# Antibody mutations against a plant knottin

The target is a knottin scorpion toxin-like domain-containing protein from Caryophyllales: MKHQVKPFAAIFIMLLLTLASEARMCKRPSQKFRGLCTRDTNCVSVCATEGYANGDCHGLRRRCICSKPCP

Starting antibody Fv, with VH and VL each numbered sequentially: VH: EVKLHQSGAELVNPGASVKISCKAPGYTFTYNNTEWVKQRPGHGLEWIGEINLKKGKTNYNEKFKDKATFTADTSSNTAYMQLSSLTSDDSAVYYCAKVTNIYWGQGTTVTVSS VL: DIELTQSPSSMYASLGERVTITCKASQDISYYVNWFQQKPGKSPKTLIYHADLLFDGVPSRFSGSGSGQDYSLIISSLEFEDMGIYYCLQNYSNPLTFGGGTKLELK

This is the structural model for those sequences.
């Protein structure tokens, strides 16, 4: 009985990795945001004043993470 | 310096429509909502709603959902608000703003003739 | 809808005085308050965002404080150019709402 990775599964995995690499985002925690991050709206606002295109509430600590496309 | 540029003042007849534009410099504001605000003497400031220029998602204040319609042109980083079935109550200064009302436009005065 | 009550509605102050303007929300808004100034015939100019963050280019005599339902804008030493109308706004939940404004006039 042959146990091998099917060509379609390998291609699918490679396509997923390619898509992830093309969506390069530079992220860091907001330096200004205070309190728990419960809504993306104000995280976006604070991150924009730090020069970032977007912001998201993230993780178990509910931190505001700023993001922008990498240069 | 971040400047939001709105279209010029409008003098319009009752029952007509008007379309106000708001152009933002810089690509980073494409990911942020454009907010729309109405200001009249004696009525304070009222949030009309918002549009995300990249995703096209809209949120309307219930008070304005039959009055205002938002559209966007992502390629020019421009948001639009159309006001329909104009009455004298629609005479106001209309502002656009970005990043949850941190960056403001210069305002567009709409005057509906009696 | 979250109601914001500003106090006072108007006031007179002298140059160099400390001015405090308050904004009380009808519920906890967790620092989700902006403060802006509007001069006659001009567009709004943001001073403070997220309760206590000073917007770029705004003089350091402006500061914000508060938590929960109670927030304040403070001008540590009033300047002539600070005359105008001051507003708070909440961006905690839709619809966004505004305070009624505080008109600040020179004594």
């Amino acid at each position: 009985m042959k146990h091998q990775v099917k060509p379609f599964a390998a291609i699918f995995i490679m396509l997923l990795l390619t898509l992830a690499s093309e969506a390069r985002m530079c992220k860091r925690p907001s330096q200004k945001f205070r309190g728990l991050c419960t809504r993306d709206t104000n995280c976006v606002s604070v991150c924009a004043t730090e020069g970032y295109a977007n912001g998201d509430c993230h993780g178990l600590r509910r931190r505001c993470i700023c993001s922008k496309p990498c240069p | 310096e971040v400047k939001l540029h709105q279209s010029g003042a409008e003098l319009v007849n009752p029952g007509a429509s008007v379309k106000i534009s708001c152009k933002a410099p810089g690509y980073t504001f494409t990911y942020n909502n454009t907010e729309w605000v109405k200001q009249r003497p004696g009525h304070g400031l009222e949030w009309i709603g918002e549009i995300n220029l990249k995703k096209g998602k809209t949120n309307y204040n219930e008070k304005f959902k039959d009055k205002a319609t938002f559209t966007a042109d992502t390629s020019s980083n421009t948001a639009y608000m159309q006001l329909s079935s104009l009455t004298s109550d629609d005479s106001a200064v209309y502002y656009c703003a970005k990043v949850t009302n941190i960056y403001w436009g210069q305002g567009t005065t709409v005057t509906v003739s009696s | 809808d979250i109601e914001l009550t500003q106090s006072p509605s108007s006031m007179y102050a002298s140059l160099g005085e400390r001015v405090t303007i308050t904004c009380k929300a009808s519920q906890d808004i967790s620092y989700y308050v902006n403060w802006f100034q509007q001069k006659p015939g001009k567009s709004p100019k943001t001073l403070i965002y997220h309760a206590d963050l000073l917007f770029d280019g705004v003089p350091s005599r402006f500061s914000g404080s508060g938590s929960g339902q109670d927030y304040s804008l403070i001008i540590s030493s009033l300047e002539f150019e600070d005359m105008g109308i001051y507003y708070c706004l909440q961006n905690y939940s839709n619809p966004l709402t505004f305070g009624g404004g505080t008109k600040l006039e020179l004594k």

All structures and binding outcomes here are computed predictions, not experimental measurements.

## Mutant 1

Q: What does VH T30S do to predicted binding?

A: It makes no appreciable difference, and the parent sequence stays. Neither threonine nor serine at this CDR-H1 position keeps contact with the target.

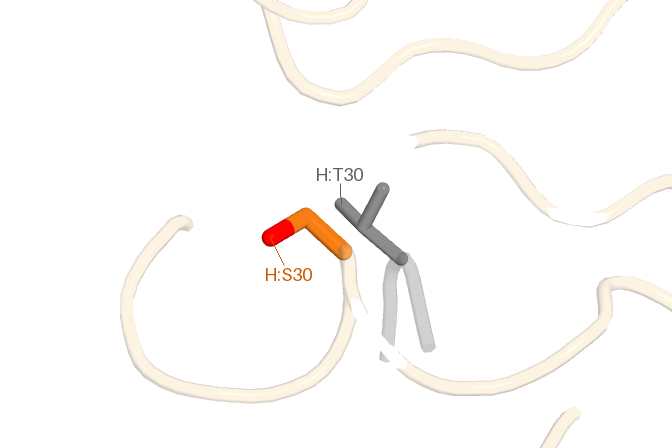
VH T30S, with no target residue near enough to draw; close-ups show old side chains in gray, new ones in orange and target residues in blue. Here and below, any dashes link polar atoms that lie close in one sampled model; the text goes by what most predictions agree on, which may be fewer bonds.

## Mutant 2

Q: How do VH V99L and VL Y92F fare together?

A: The pair outperforms in silico and becomes the parent sequence. In CDR-H3, VH Val99 packs against target Ser45 and Ala48, its backbone hydrogen-bonding to Ser45; leucine finds no lasting partner. In CDR-L3, VL Phe92 only grazes target Thr38 and Arg39, losing the backbone bond to Arg39. VH Thr100 gains packing on target Thr41, but the contacts neither explain the improvement nor single out either mutation.

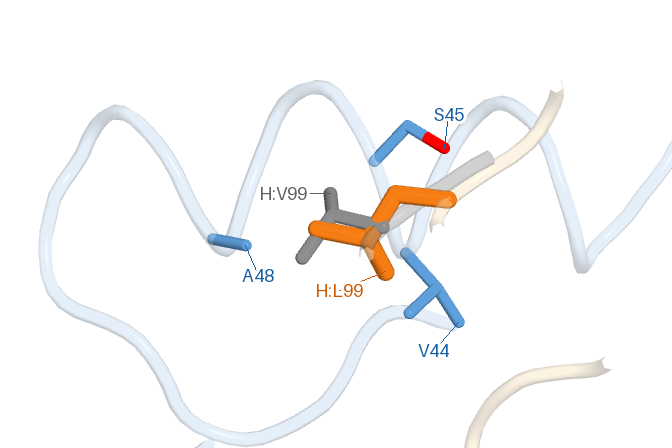
VH V99L beside target Val44, Ser45 and Ala48.

## Mutant 3

Q: What follows from VL Y31T?

A: The mutant is a poorer predicted binder and is dropped. VL Tyr31 in CDR-L1 lies against target Arg34 and Gly35, whereas threonine scarcely reaches Arg34. The broad ring probably covers this loop better.

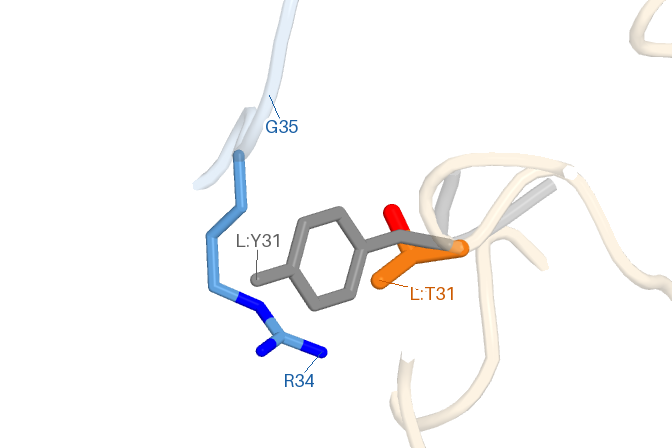
VL Y31T with target Arg34 and Gly35.

## Mutant 4

Q: What happens when VL H50D accompanies VL L53Y?

A: These CDR-L2 mutations underperform in silico and are discarded. VL His50 packs against target Phe33 and Val46 and hydrogen-bonds to the Arg34 backbone, while VL Leu53 meets target Lys32 and Val46. The mutant cannot be placed reliably, so its contacts are unknown, and neither mutation can be blamed alone.

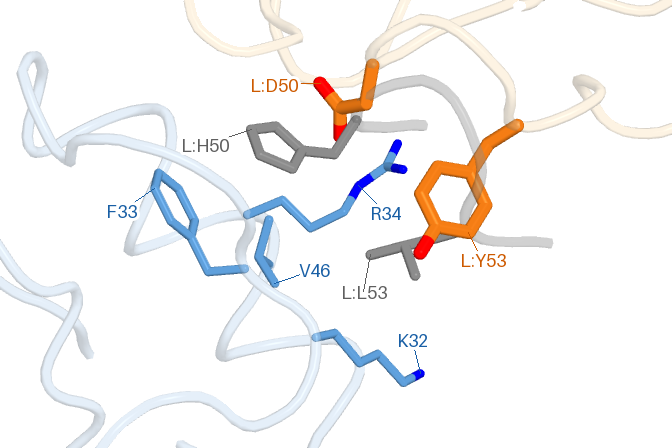
VL H50D and L53Y with target Lys32, Phe33, Arg34 and Val46.

## Mutant 5

Q: How does the framework mutation VL Y49H affect the complex?

A: It is predicted to stabilize the complex and is kept. Tyrosine rests on target Val46 and Thr49, hydrogen-bonding to the latter. Histidine instead packs against and bonds to target Ser45, so the smaller polar ring may suit this helix better. VH Thr100 also exchanges its packing on target Thr41 for a hydrogen bond.

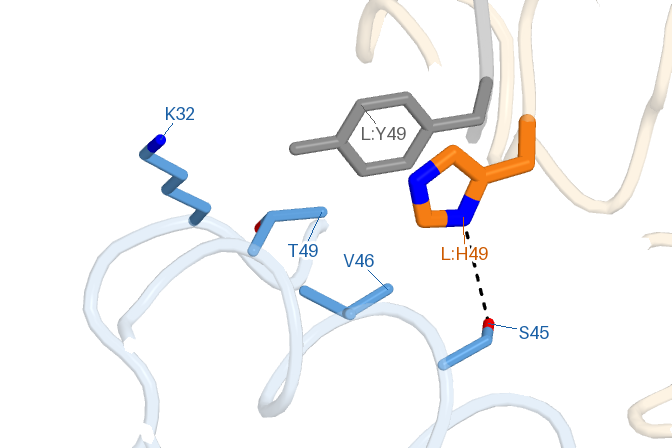
VL Y49H among target Lys32, Ser45, Val46 and Thr49.

## Mutant 6

Q: What comes of combining VH T28V and VH I102G?

A: The result is a poorer predicted binder, so the parent sequence stands. VH Thr28 only brushes target Ala53, while VH Ile102 packs against target Ser45; neither replacement holds a contact. VH Thr100 trades its bond to target Thr41 for contacts with Val44 and Ser45. Losing isoleucine's bulk is a plausible cause, though untested alone.

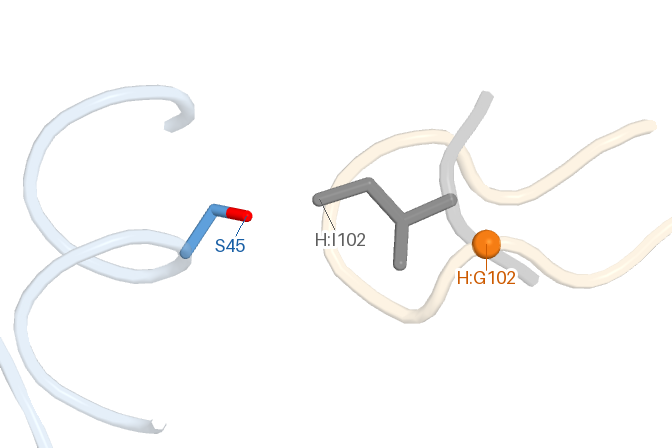
VH I102G next to target Ser45.

## Mutant 7

Q: How does VL Y32W compare with the parent sequence?

A: It underperforms by a wide margin in silico and is rejected. VL Tyr32 packs against target Phe33 and Asn42 and hydrogen-bonds to Thr38 and the backbones of Leu36 and Thr38. Tryptophan keeps the packing and reaches target Val46, but those bonds vanish and the binder shifts. The larger ring may fit poorly here.

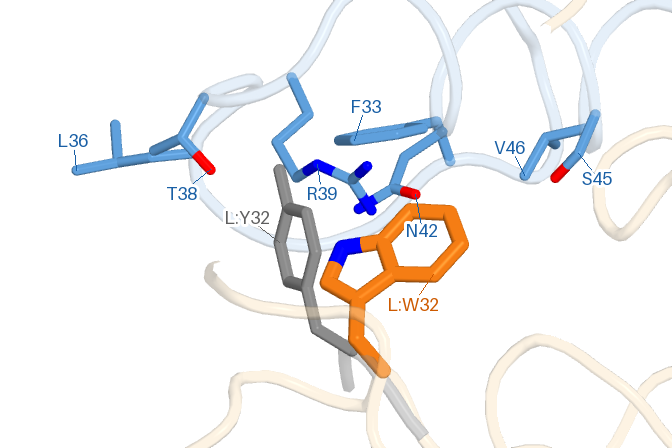
VL Y32W with target residues including Phe33, Leu36, Thr38, Asn42 and Val46.

## Mutant 8

Q: What is the effect of VH T100K?

A: Lysine is predicted to destabilize the complex and is not kept. The hydrogen bond from VH Thr100 to target Thr41 gives way to packing there and a backbone bond to target Ser45. A long, positive side chain may be hard to accommodate against this helix.

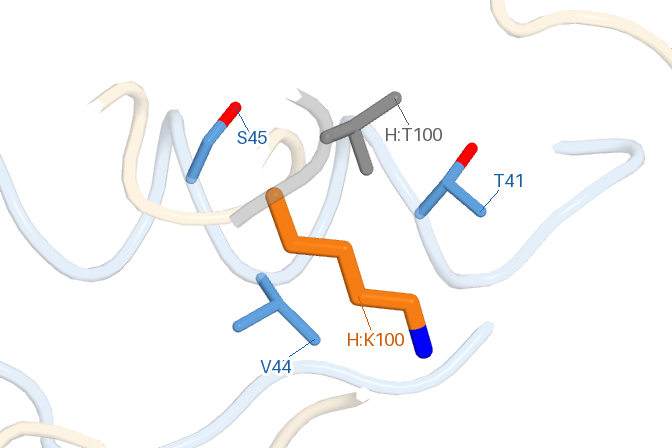
VH T100K near target Thr41, Val44 and Ser45, with the old binder overlaid on the new pose.

## Mutant 9

Q: Where does VH L99I leave the design?

A: It performs about equally in silico, and leucine stays. VH Leu99 now packs against target Val44, while isoleucine only skims target Thr41, suggesting that this packing contributes little.

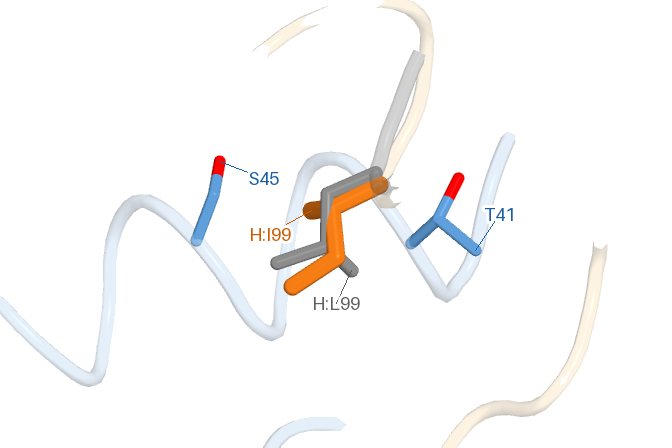
VH L99I near target Thr41 and Ser45, with the old binder overlaid on the new pose.

## Mutant 10

Q: What results from pairing VH T30S with VH T100A?

A: This is a better predicted binder, and both mutations carry forward. VH Ser30 loses the hydrogen bond that threonine now makes to target Asn54. VH Ala100 replaces a bond to target Thr41 with packing on Thr41 and Asn42. Target Ser45 gains packing from VH Leu99 but loses its bond to VL His49. Alanine's compact fit probably drives the gain, since T30S alone is neutral, albeit in an earlier parent sequence.

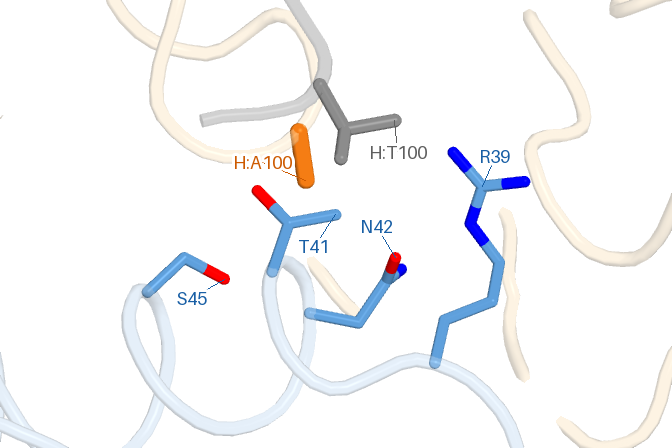
VH T100A with target Arg39, Thr41, Asn42 and Ser45.

## Mutant 11

Q: How does the design respond to VL Y32I plus VL F92M?

A: It underperforms in silico, and neither mutation is retained. VL Ile32 still meets target Phe33 and Asn42 but lacks tyrosine's packing on Arg39 and bonds to Leu36 and Thr38. VL Met92 adds a backbone bond to target Thr38. Losing polarity at VL position 32 may matter, but the two effects cannot be separated.

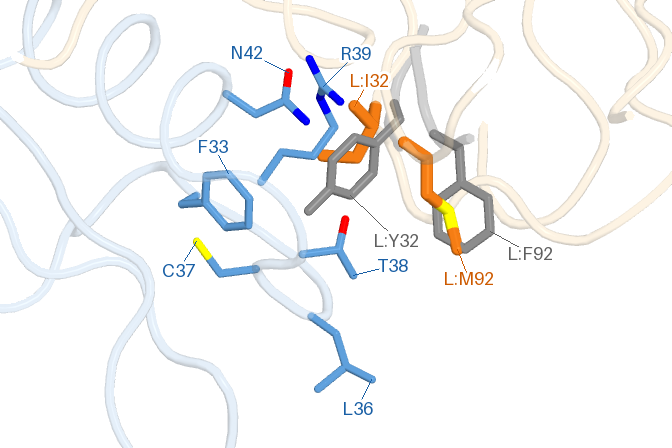
VL Y32I and F92M with target Phe33, Leu36 through Arg39, and Asn42.

## Mutant 12

Q: What does VL N94D do in CDR-L3?

A: It is predicted to destabilize the complex, so asparagine remains. Its hydrogen bond to target Arg39 becomes a salt bridge, but VL Asn91 loses its backbone bond to that arginine, and VH Leu99 leaves target Ser45. With VH Glu50 already pairing with the arginine, another acid may not repay the cost of shedding water.

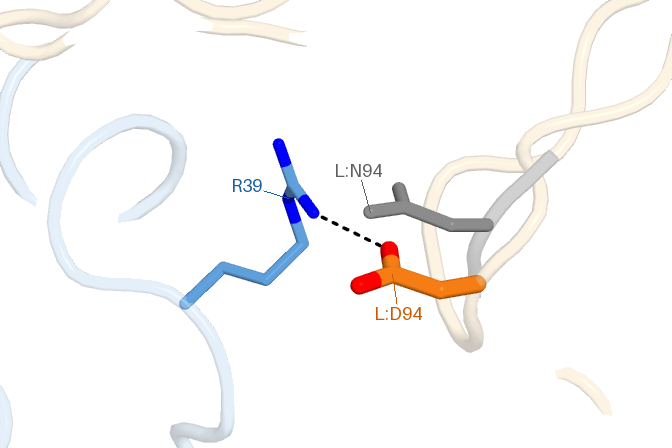
VL N94D beside target Arg39.

## Mutant 13

Q: How does VL Y31D fare?

A: A far poorer predicted binder results, and it is set aside. Aspartate forms a salt bridge with target Arg34 but gives up tyrosine's packing on Arg34 and Gly35. Together with VL Y31T, this suggests that covering the loop matters more than matching its charge.

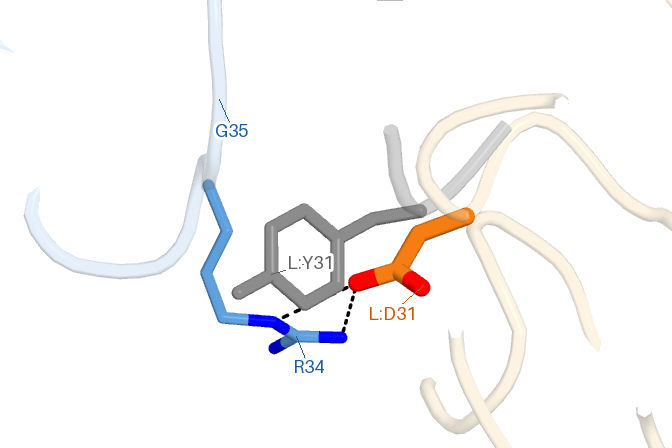
VL Y31D with target Arg34 and Gly35.

## Mutant 14

Q: What is the joint effect of VH L99F and VH A100R?

A: They underperform in silico, leaving the parent sequence unchanged. VH Phe99 loses leucine's packing on target Val44 and Ser45. VH Arg100 adds hydrogen bonds to target Thr41, Asn42 and Ser45, but brings positive charge beside target Arg39, whose salt bridge with VH Glu50 disappears. Repulsion would fit the VH T100K result, though either mutation could contribute.

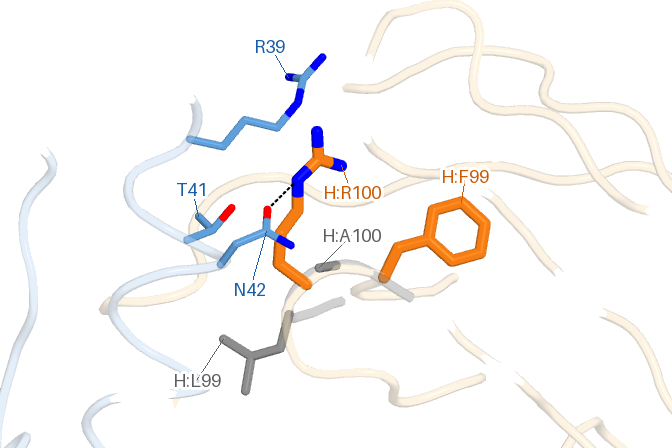
VH L99F and A100R near target Arg39, Thr41 and Asn42, with the old binder overlaid on the new pose.

## Mutant 15

Q: What happens with VL Y32N?

A: Asparagine outperforms tyrosine in silico and is adopted. It gives up the ring's packing and bonds to target Leu36 and Thr38, hydrogen-bonding instead to target Asn42. VL Ser30 now bonds to the target Leu36 backbone, and VL Asn91 gains packing and a backbone bond at target Asn42, although it and VL Asn94 lose bonds to target Arg39. Unlike tryptophan or isoleucine, a small polar residue may bond to the helix while letting its neighbors settle closer.

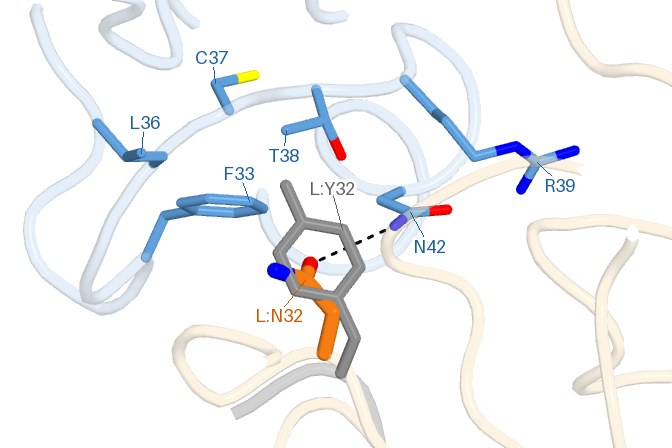
VL Y32N with target Phe33, Leu36 through Arg39, and Asn42.

## The resulting design

Mutant 15 is the best overall and a far better predicted binder than the starting antibody. It carries VH T30S, V99L and T100A with VL Y32N, Y49H and Y92F, and its interface is modelled with confidence.

Final sequence: VH: EVKLHQSGAELVNPGASVKISCKAPGYTFSYNNTEWVKQRPGHGLEWIGEINLKKGKTNYNEKFKDKATFTADTSSNTAYMQLSSLTSDDSAVYYCAKLANIYWGQGTTVTVSS VL: DIELTQSPSSMYASLGERVTITCKASQDISYNVNWFQQKPGKSPKTLIHHADLLFDGVPSRFSGSGSGQDYSLIISSLEFEDMGIYYCLQNFSNPLTFGGGTKLELK

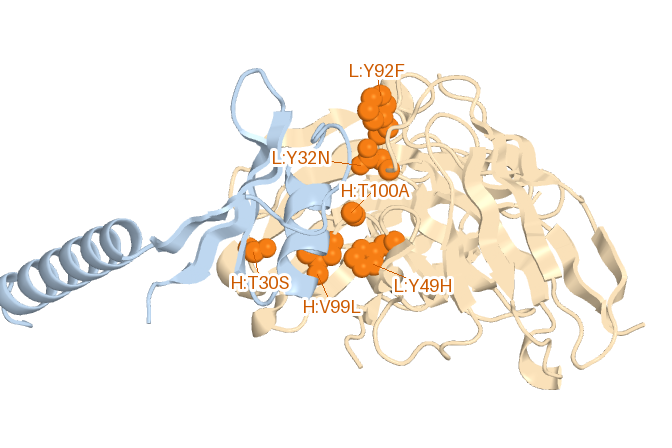
The whole final complex, with the target pale blue, the binder pale orange and side chains that differ from the start as orange spheres.

## What this target wants

Along the target loop from Lys32 to Gly35, the predictions favor broad packing from an aromatic VL Tyr31. Beside it, the best design retains the VL His50 ring, hydrophobic VL Leu53 and a salt bridge from VL Asp52 to target Arg34.

Against the target helix, they favor compact side chains: VH Ala100 at target Thr41 and Asn42, polar VL Asn32 and Asn91 at target Asn42, and VL His49 at target Ser45. Aliphatic VH Leu99 and Ile102 add packing, while acidic VH Glu35 and Glu50 pair with target Arg39.

The predictions argue against short replacements for VL Tyr31, tryptophan at VL position 32 and long positive side chains at VH position 100. They also disfavor acids at VL positions 31 and 94, where a new salt bridge comes at the expense of existing contacts.